# Reading an antibody interface on a helix-turn-helix regulator

A phenylalanine sits between two arginines in a loop of our target, a helix-turn-helix transcriptional regulator from Enterobacteriaceae. The binder that meets it is an antibody Fv. The structures and binding effects described here may be plausible, but all are computed and none is measured.

Target sequence: MNNKKETCYIKAHIERHDITVHVWISASLTEAECSVLELLLKGYNITQISKSRFRSIKTVSFQKYKIYKKLGIHNDITFWVDISLSPYVRIKFSGKDSTFKKCILPCPNYISMQ

Starting design: VH: QVQLQESGPGLVKPSETLSLTCTVSGFSDSKENSHWVRQAPGKGLEWLGVIRDYEETKYNTPFTSRLTISVDTSKNQFSLKLSSVTAADTAVYYCARVEGPVIGHWGQGTLVTVSS VL: EIVLTQSPDFQSVTPKEKVTITCRASQSVSNDLHWYQQKPDQSPKLLIKHASTLLSGIPSRFSGSGSGTDFTLTINSLEAEDAATYYCQQDYNWPFTFGQGTKLEIK

The predicted pose of the binder on its target:
Amino acid sequence: MNNKKETCYIKAHIERHDITVHVWISASLTEAECSVLELLLKGYNITQISKSRFRSIKTVSFQKYKIYKKLGIHNDITFWVDISLSPYVRIKFSGKDSTFKKCILPCPNYISMQ
Amino acid sequence: QVQLQESGPGLVKPSETLSLTCTVSGFSDSKENSHWVRQAPGKGLEWLGVIRDYEETKYNTPFTSRLTISVDTSKNQFSLKLSSVTAADTAVYYCARVEGPVIGHWGQGTLVTVSS
Amino acid sequence: EIVLTQSPDFQSVTPKEKVTITCRASQSVSNDLHWYQQKPDQSPKLLIKHASTLLSGIPSRFSGSGSGTDFTLTINSLEAEDAATYYCQQDYNWPFTFGQGTKLEIK
Repeated sequence: MNNKKETCYIKAHIERHDITVHVWISASLTEAECSVLELLLKGYNITQISKSRFRSIKTVSFQKYKIYKKLGIHNDITFWVDISLSPYVRIKFSGKDSTFKKCILPCPNYISMQ
Repeated sequence: QVQLQESGPGLVKPSETLSLTCTVSGFSDSKENSHWVRQAPGKGLEWLGVIRDYEETKYNTPFTSRLTISVDTSKNQFSLKLSSVTAADTAVYYCARVEGPVIGHWGQGTLVTVSS
Repeated sequence: EIVLTQSPDFQSVTPKEKVTITCRASQSVSNDLHWYQQKPDQSPKLLIKHASTLLSGIPSRFSGSGSGTDFTLTINSLEAEDAATYYCQQDYNWPFTFGQGTKLEIK
């Protein structure tokens, strides 16, 4: 079987959170698909990607569909959950650690409130 | 933190080619789109064109025959050439980069006067 | 090409008053309408993107509204430093275009 070689690496800065995301992808994305994925990670929609890349909305929509299929992303709503759990993607965030403190309350108390 | 600086001659003779360079620094390793915009003295802003990925361009309609935008990635620079200039091309020229999908980083602007 | 028409061209305003600037597009631009401030001898500065999203560091007295063809920039309590020319800009379709500008002065 082919060894796991990464076909692209993406470093994208997410402006509204002042955080950098690093993405290593082992699926066979084309160069164009990697570029589209970078813009998706930055929060661009299809119309914005179309303008940025000088490609039709139909072309960008098809490229997005292929990325989603290759990485196991089901839809826009589940994008971050699916890409974070994809077997073809390693993902790392770097930035302000204080913005990722998760538990405000002890976690066992939330379970008992079900 | 992207910084942009226009450079080039401030005076150009009629019928010659106006040539400007924009040097990008700071967080310049992004392949975001690069734009040129101009403003005639006392007038509004006029979008000239954009370049993507070192080669693909779009130009505003009046300029399609006279305007060339190009990139030199080894110097983190992109350039403007406007041929066959007249007094109507006297303006402050701005280079600009997108912040996200929207133009958000502007150079200081450089005045180019077309005069004999 | 999409023509953006601003109103008024010029307005002289007393400090602390509310200012309203409009931008009308010749055809729909959805929410792809952005507002810039330009002070004398300075580069334009992006204030509001996508009709209503205020950029970081811009005072909350600035706000934007509208979609489609009719857009409004509002300054709720004008300050002396707000004296500038304001431009709307669309990136909905090629070529990108700017409005003609609205100059604000302080009385």

Numbering runs sequentially along each chain. At the start, that phenylalanine, target Phe54, lies against heavy CDR-H2 and light Trp94. The light chain also holds target Lys51, while CDR-H1 and CDR-H3 reach target Lys42 and Tyr44. Each mutant is built from and compared with the working design, the best so far.

## Around target Lys51 and the Phe54 loop

Light Tyr92 to Asp, in CDR-L3, is predicted to weaken binding. Tyrosine hydrogen-bonds to target Lys51 through its backbone, which aspartate could in principle also do. The mutant cannot be placed reliably on the target, so the cause remains open, and tyrosine stays.

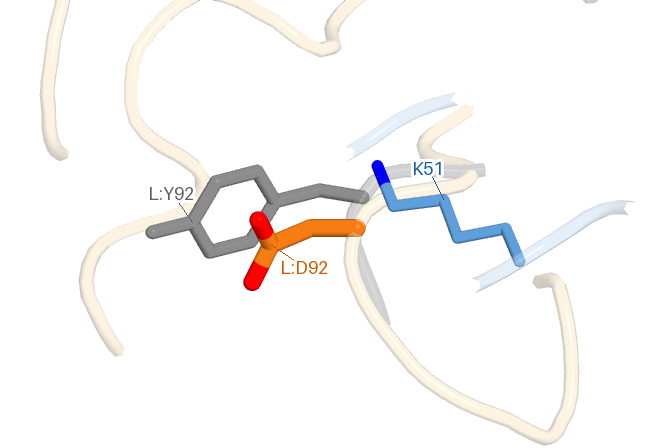
Light Tyr92 to Asp near target Lys51, with the old side chain gray, the new one orange and the target blue. Dashes in these pictures mark polar contacts in a single prediction; some don't hold up in repeat predictions, and the text doesn't count them.

Heavy Arg52 to Asn, in CDR-H2, is expected to help. Arginine hydrogen-bonds to the backbone of target Arg53, but brings positive charge close to target Arg53 and Arg55. Neutral asparagine still rests on target Phe54 and probably relieves that repulsion. Nearby, heavy Asp53 gains a salt bridge to target Arg53 and a hydrogen bond to target Ser35, and heavy Tyr54 bonds to the backbone of target Ala32. Asn52 enters the working design.

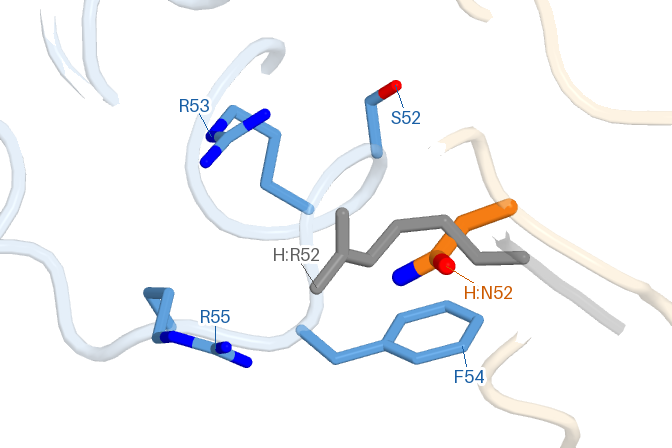
Heavy Arg52 to Asn beside target Ser52, Arg53, Phe54 and Arg55.

Heavy Tyr54 to Glu leaves predicted binding about the same. Tyrosine lies against target Ala32 and Arg53 and hydrogen-bonds to both, whereas glutamate meets target Ser56 in a different binding pose. Similar outcomes can thus hide different structures. The substitution is not kept.

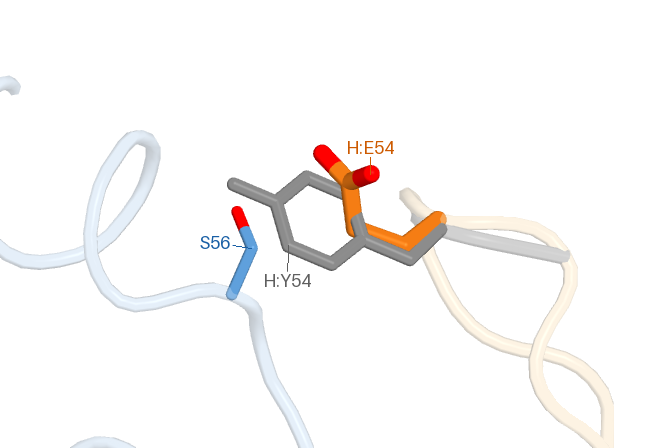
Heavy Tyr54 to Glu near target Ser56, with the old binder laid onto the new pose.

Heavy Tyr54 to Lys is predicted to strengthen binding and is carried forward. Lysine gives up the tyrosine's hydrogen bonds and only grazes target Arg53 and Arg55, so its own contacts do not explain the gain. The benefit may arise elsewhere: heavy Glu32 now touches target Tyr44, and light Tyr92 recovers its backbone bond to target Lys51.

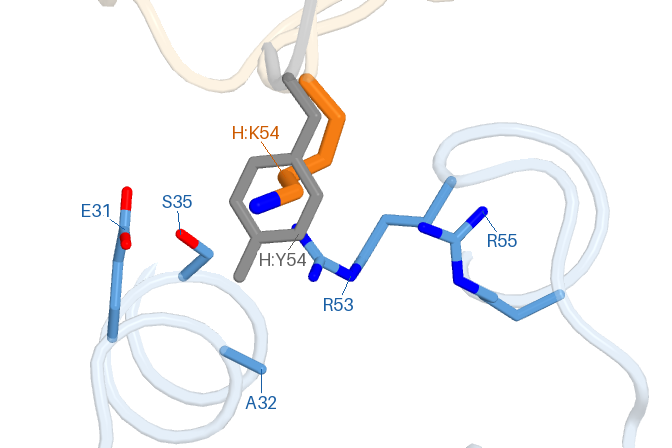
Heavy Tyr54 to Lys with target Glu31, Ala32, Ser35, Arg53 and Arg55.

## The charges at target Glu15 and Lys42

In CDR-H3, heavy Glu99 to Ser is expected to help. Glutamate presses against target Glu15, one negative charge beside another, while serine offers it a hydrogen bond. As at heavy position 52, a smaller neutral residue seems to remove a repulsion. The working design takes Ser99.

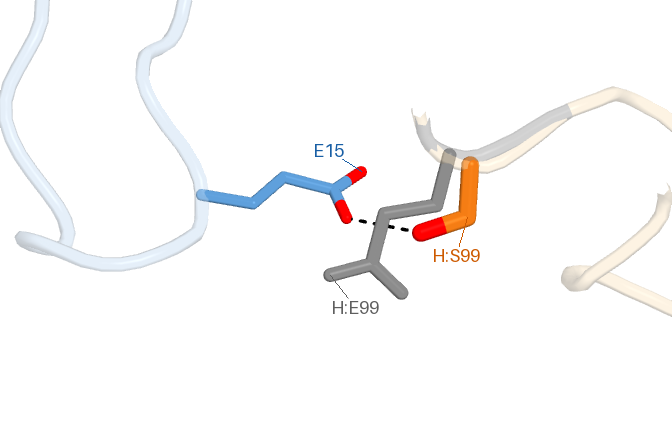
Heavy Glu99 to Ser opposite target Glu15.

In CDR-H1, heavy Glu32 to Arg is expected to hurt. Glutamate forms a salt bridge with target Lys42 and a hydrogen bond with target Tyr44. Arginine loses both and sets a positive charge beside the lysine, probably turning attraction into repulsion. Heavy Asp29, Lys31 and Asn52 lose contacts too, and Glu32 is retained.

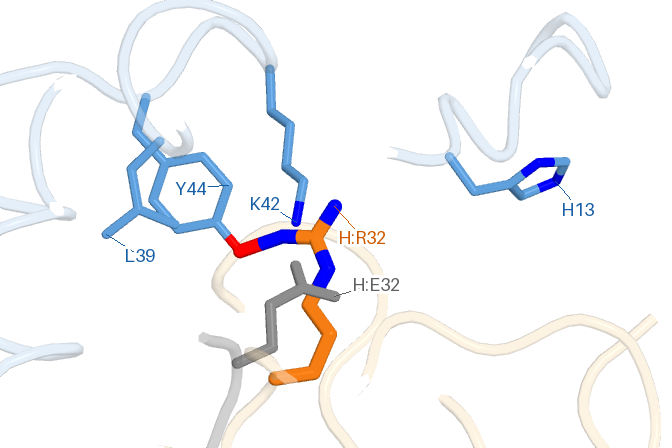
Heavy Glu32 to Arg among target His13, Leu39, Lys42 and Tyr44.

## The margins of target Phe54 and Tyr44

Heavy Thr57 to Ser, in CDR-H2, makes little predicted difference. Both small hydroxyl-bearing residues merely brush target Phe54, and threonine stays.

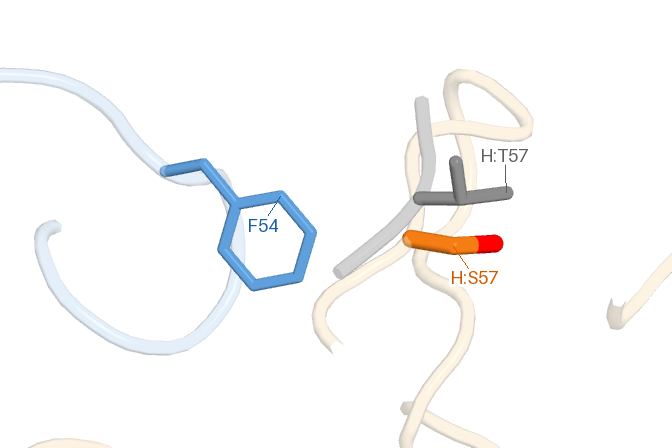
Heavy Thr57 to Ser near target Phe54.

Heavy Thr57 to Asp is predicted to weaken binding greatly and is dropped. Aspartate also hardly reaches target Phe54, so the local contact offers no explanation. Farther away, heavy Lys31 loses its packing against target Ser35, as does heavy Glu32 against target Lys42 and Tyr44. The new charge may disturb how the heavy chain is seated.

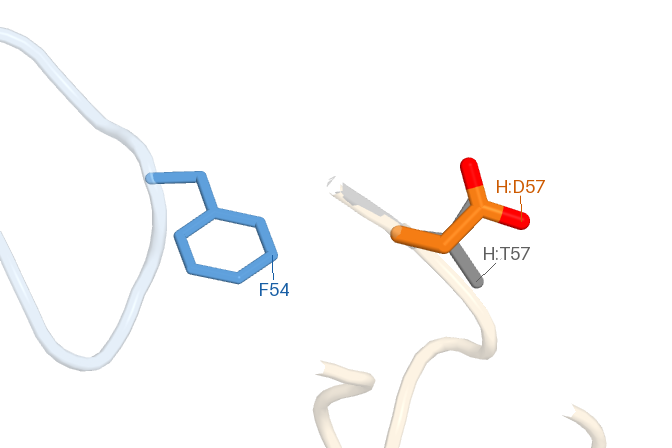
Heavy Thr57 to Asp near target Phe54.

Heavy Gly100 to Leu, in CDR-H3, is expected to hurt. Glycine's backbone hydrogen bond to target Tyr44 gives way to leucine packing against target Lys42 and Tyr44, while heavy Asp29, Lys31 and Glu32 lose packing of their own. The added bulk plausibly crowds out CDR-H1, and glycine remains.

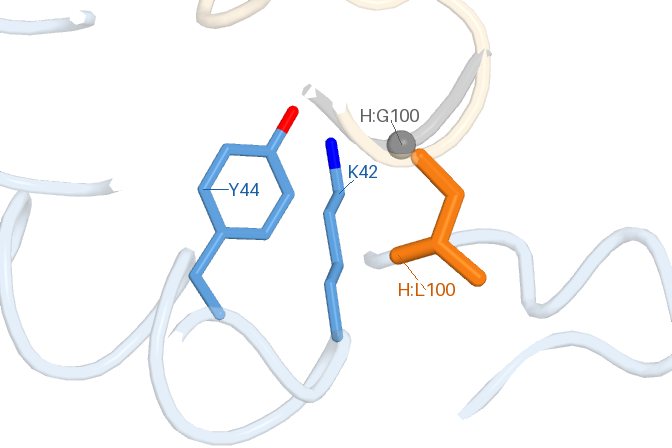
Heavy Gly100 to Leu beside target Lys42 and Tyr44.

## The Phe54 loop from the heavy and light sides

Heavy Lys54 to Glu is predicted to weaken binding sharply. Lysine here only skims target Glu31 and Arg53; glutamate again meets target Ser56 in a different pose. Glutamate matched tyrosine earlier, but now faces an improved working design, whose advantages may depend on the existing pose. Lysine stays.

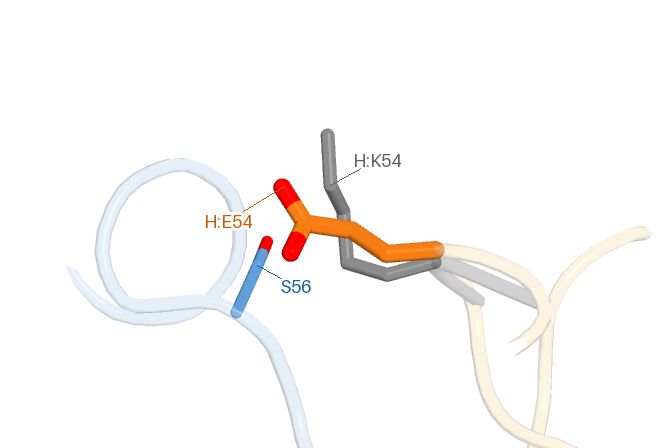
Heavy Lys54 to Glu near target Ser56, with the old binder superimposed on the new pose.

Light Trp94 to Tyr, in CDR-L3, is predicted to strengthen binding. Tryptophan leans on target Phe54. Tyrosine preserves that aromatic contact, lies against target Lys51 and hydrogen-bonds to its backbone, so it appears to suit both the nonpolar and polar parts of this surface. Tyr94 joins the working design.

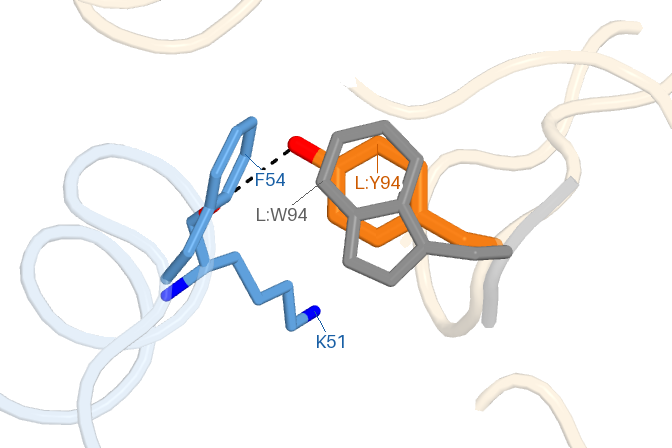
Light Trp94 to Tyr with target Lys51 and Phe54.

Back in CDR-H2, heavy Glu56 to Tyr is expected to hurt. Either residue contacts target Phe54, but only glutamate forms a salt bridge with target Arg55. Losing that pair, along with the one between heavy Asp29 and target Lys42, is the likely cost. Glu56 is kept.

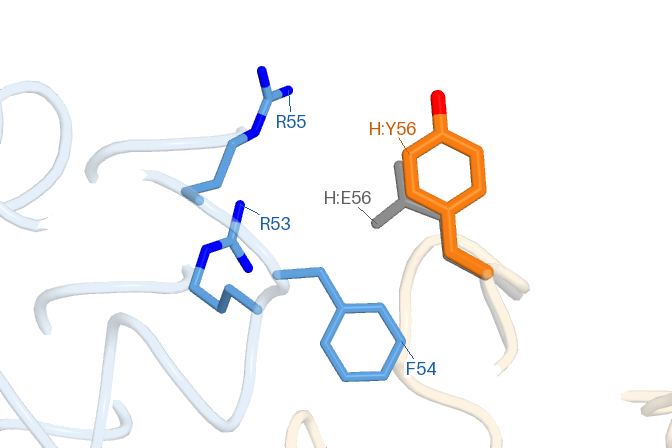
Heavy Glu56 to Tyr beside target Arg53, Phe54 and Arg55.

Heavy Asn52 to Tyr is expected to hurt severely and is set aside. Asparagine by now both touches target Phe54 and hydrogen-bonds to the backbone of target Arg53. Tyrosine finds no stable partner, the pose shifts, and heavy Asp29 parts from target Lys42. The ring is probably too bulky for this spot.

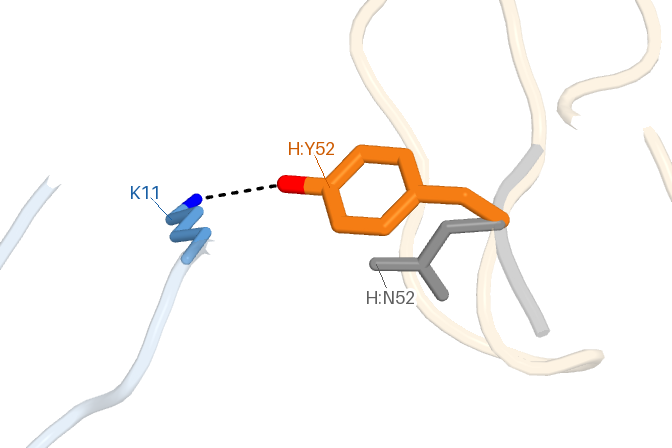
Heavy Asn52 to Tyr with target Lys11, the old binder overlaid on the new pose.

## The His13 strand and the ring of Phe54

Heavy Phe27 to Tyr, in CDR-H1, is predicted to leave binding essentially unchanged. The ring still lies on target His13 and adds a hydrogen bond to it, perhaps merely replacing bonds to water. Phenylalanine stays.

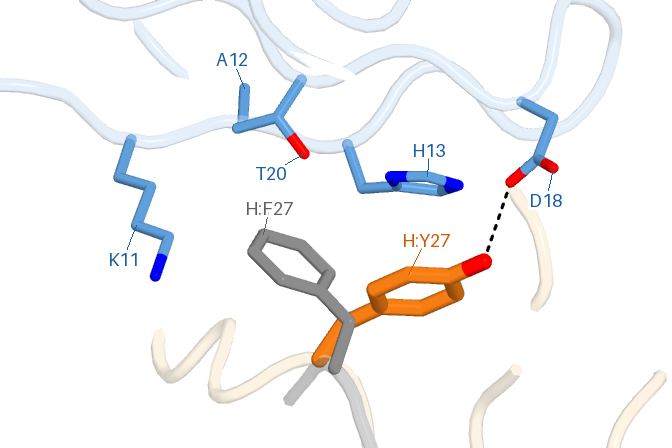
Heavy Phe27 to Tyr with target Lys11, Ala12, His13, Asp18 and Thr20.

Light Tyr94 to Phe is predicted to weaken binding. Phenylalanine keeps the contact with target Phe54 but loses both the packing and the backbone hydrogen bond at target Lys51. Because only the hydroxyl is removed, this mutant points to that group as the source of tyrosine's advantage. Tyr94 remains.

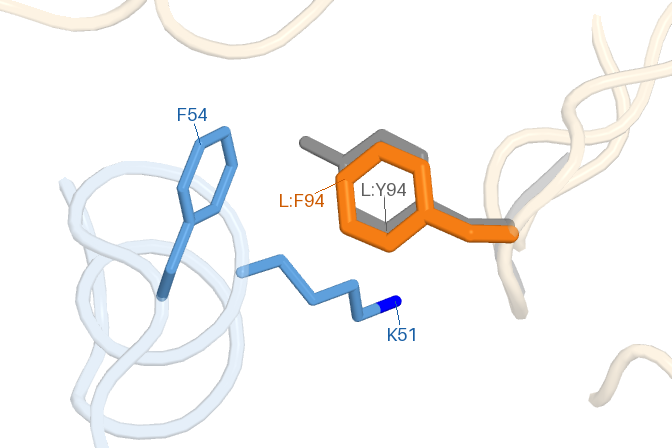
Light Tyr94 to Phe with target Lys51 and Phe54.

Heavy Asn52 to Arg, a return to the starting residue, is expected to hurt. Arginine touches target Arg53 and Phe54, but lacks asparagine's bond to the target backbone and again puts like charges together. Heavy Lys31 and Glu32 also lose packing. This supports the earlier inference of repulsion, and asparagine is retained.

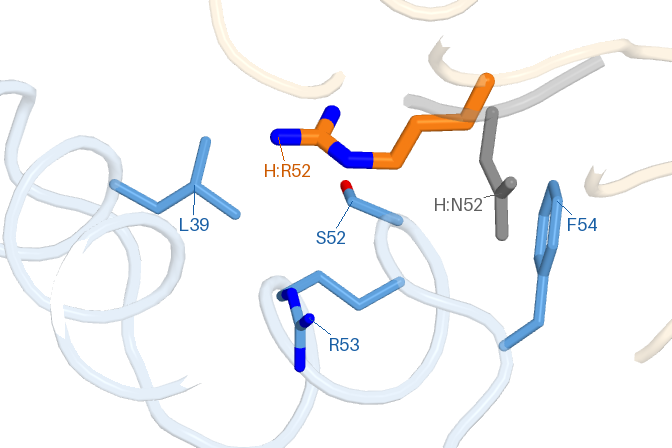
Heavy Asn52 to Arg among target Leu39, Ser52, Arg53 and Phe54.

Heavy Phe27 to Gln is expected neither to help nor to hurt. Glutamine rests on target His13 as phenylalanine does, suggesting that this contact needs no aromatic ring. The working design is unchanged.

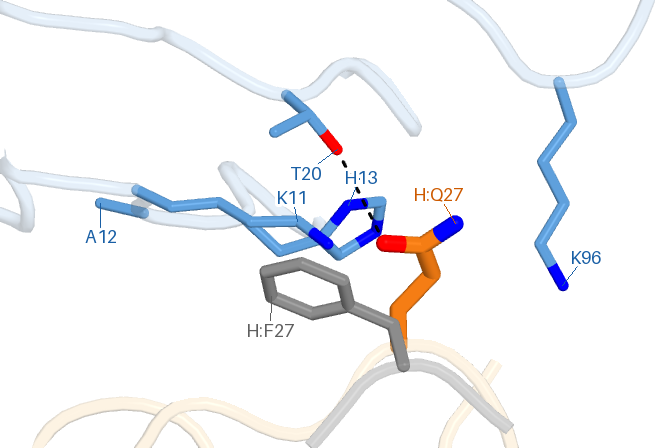
Heavy Phe27 to Gln with target Lys11, Ala12, His13, Thr20 and Lys96.

## The whole interface

The best design combines heavy Arg52 to Asn, Tyr54 to Lys and Glu99 to Ser with light Trp94 to Tyr. It is predicted to bind far better than the start, and its interface is modelled with confidence.

Final design: VH: QVQLQESGPGLVKPSETLSLTCTVSGFSDSKENSHWVRQAPGKGLEWLGVINDKEETKYNTPFTSRLTISVDTSKNQFSLKLSSVTAADTAVYYCARVSGPVIGHWGQGTLVTVSS VL: EIVLTQSPDFQSVTPKEKVTITCRASQSVSNDLHWYQQKPDQSPKLLIKHASTLLSGIPSRFSGSGSGTDFTLTINSLEAEDAATYYCQQDYNYPFTFGQGTKLEIK

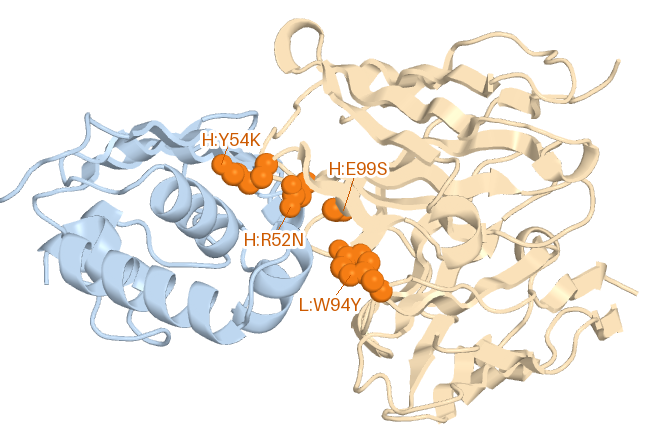
The final complex, with the target pale blue, the binder pale orange and side chains that differ from the start as orange spheres.

Around target Phe54, the predictions favor residues that combine packing with a polar interaction: compact, neutral Asn at heavy 52, Glu at heavy 56 to pair with target Arg55, and Tyr at light 94 to reach the backbone of target Lys51. Elsewhere the modelled interface matches acids to target bases, with heavy Asp29 and Glu32 at Lys42, heavy Asp53 at Arg53, and light Asp32 at Lys51. Of these, only Glu32 is tested by substitution.

In heavy CDR-H3, the predictions favor small residues: Ser99 facing target Glu15, and Gly100 beside target Tyr44. They also prefer Lys at heavy 54, for unclear reasons, while heavy 27 accepts Phe, Tyr or Gln. They disfavor like charges facing target Glu15, Lys42 or Arg53 from heavy 99, 32 or 52, bulk at heavy 52 or 100, and acids at heavy 54 or 57, however basic the neighboring target loop may be.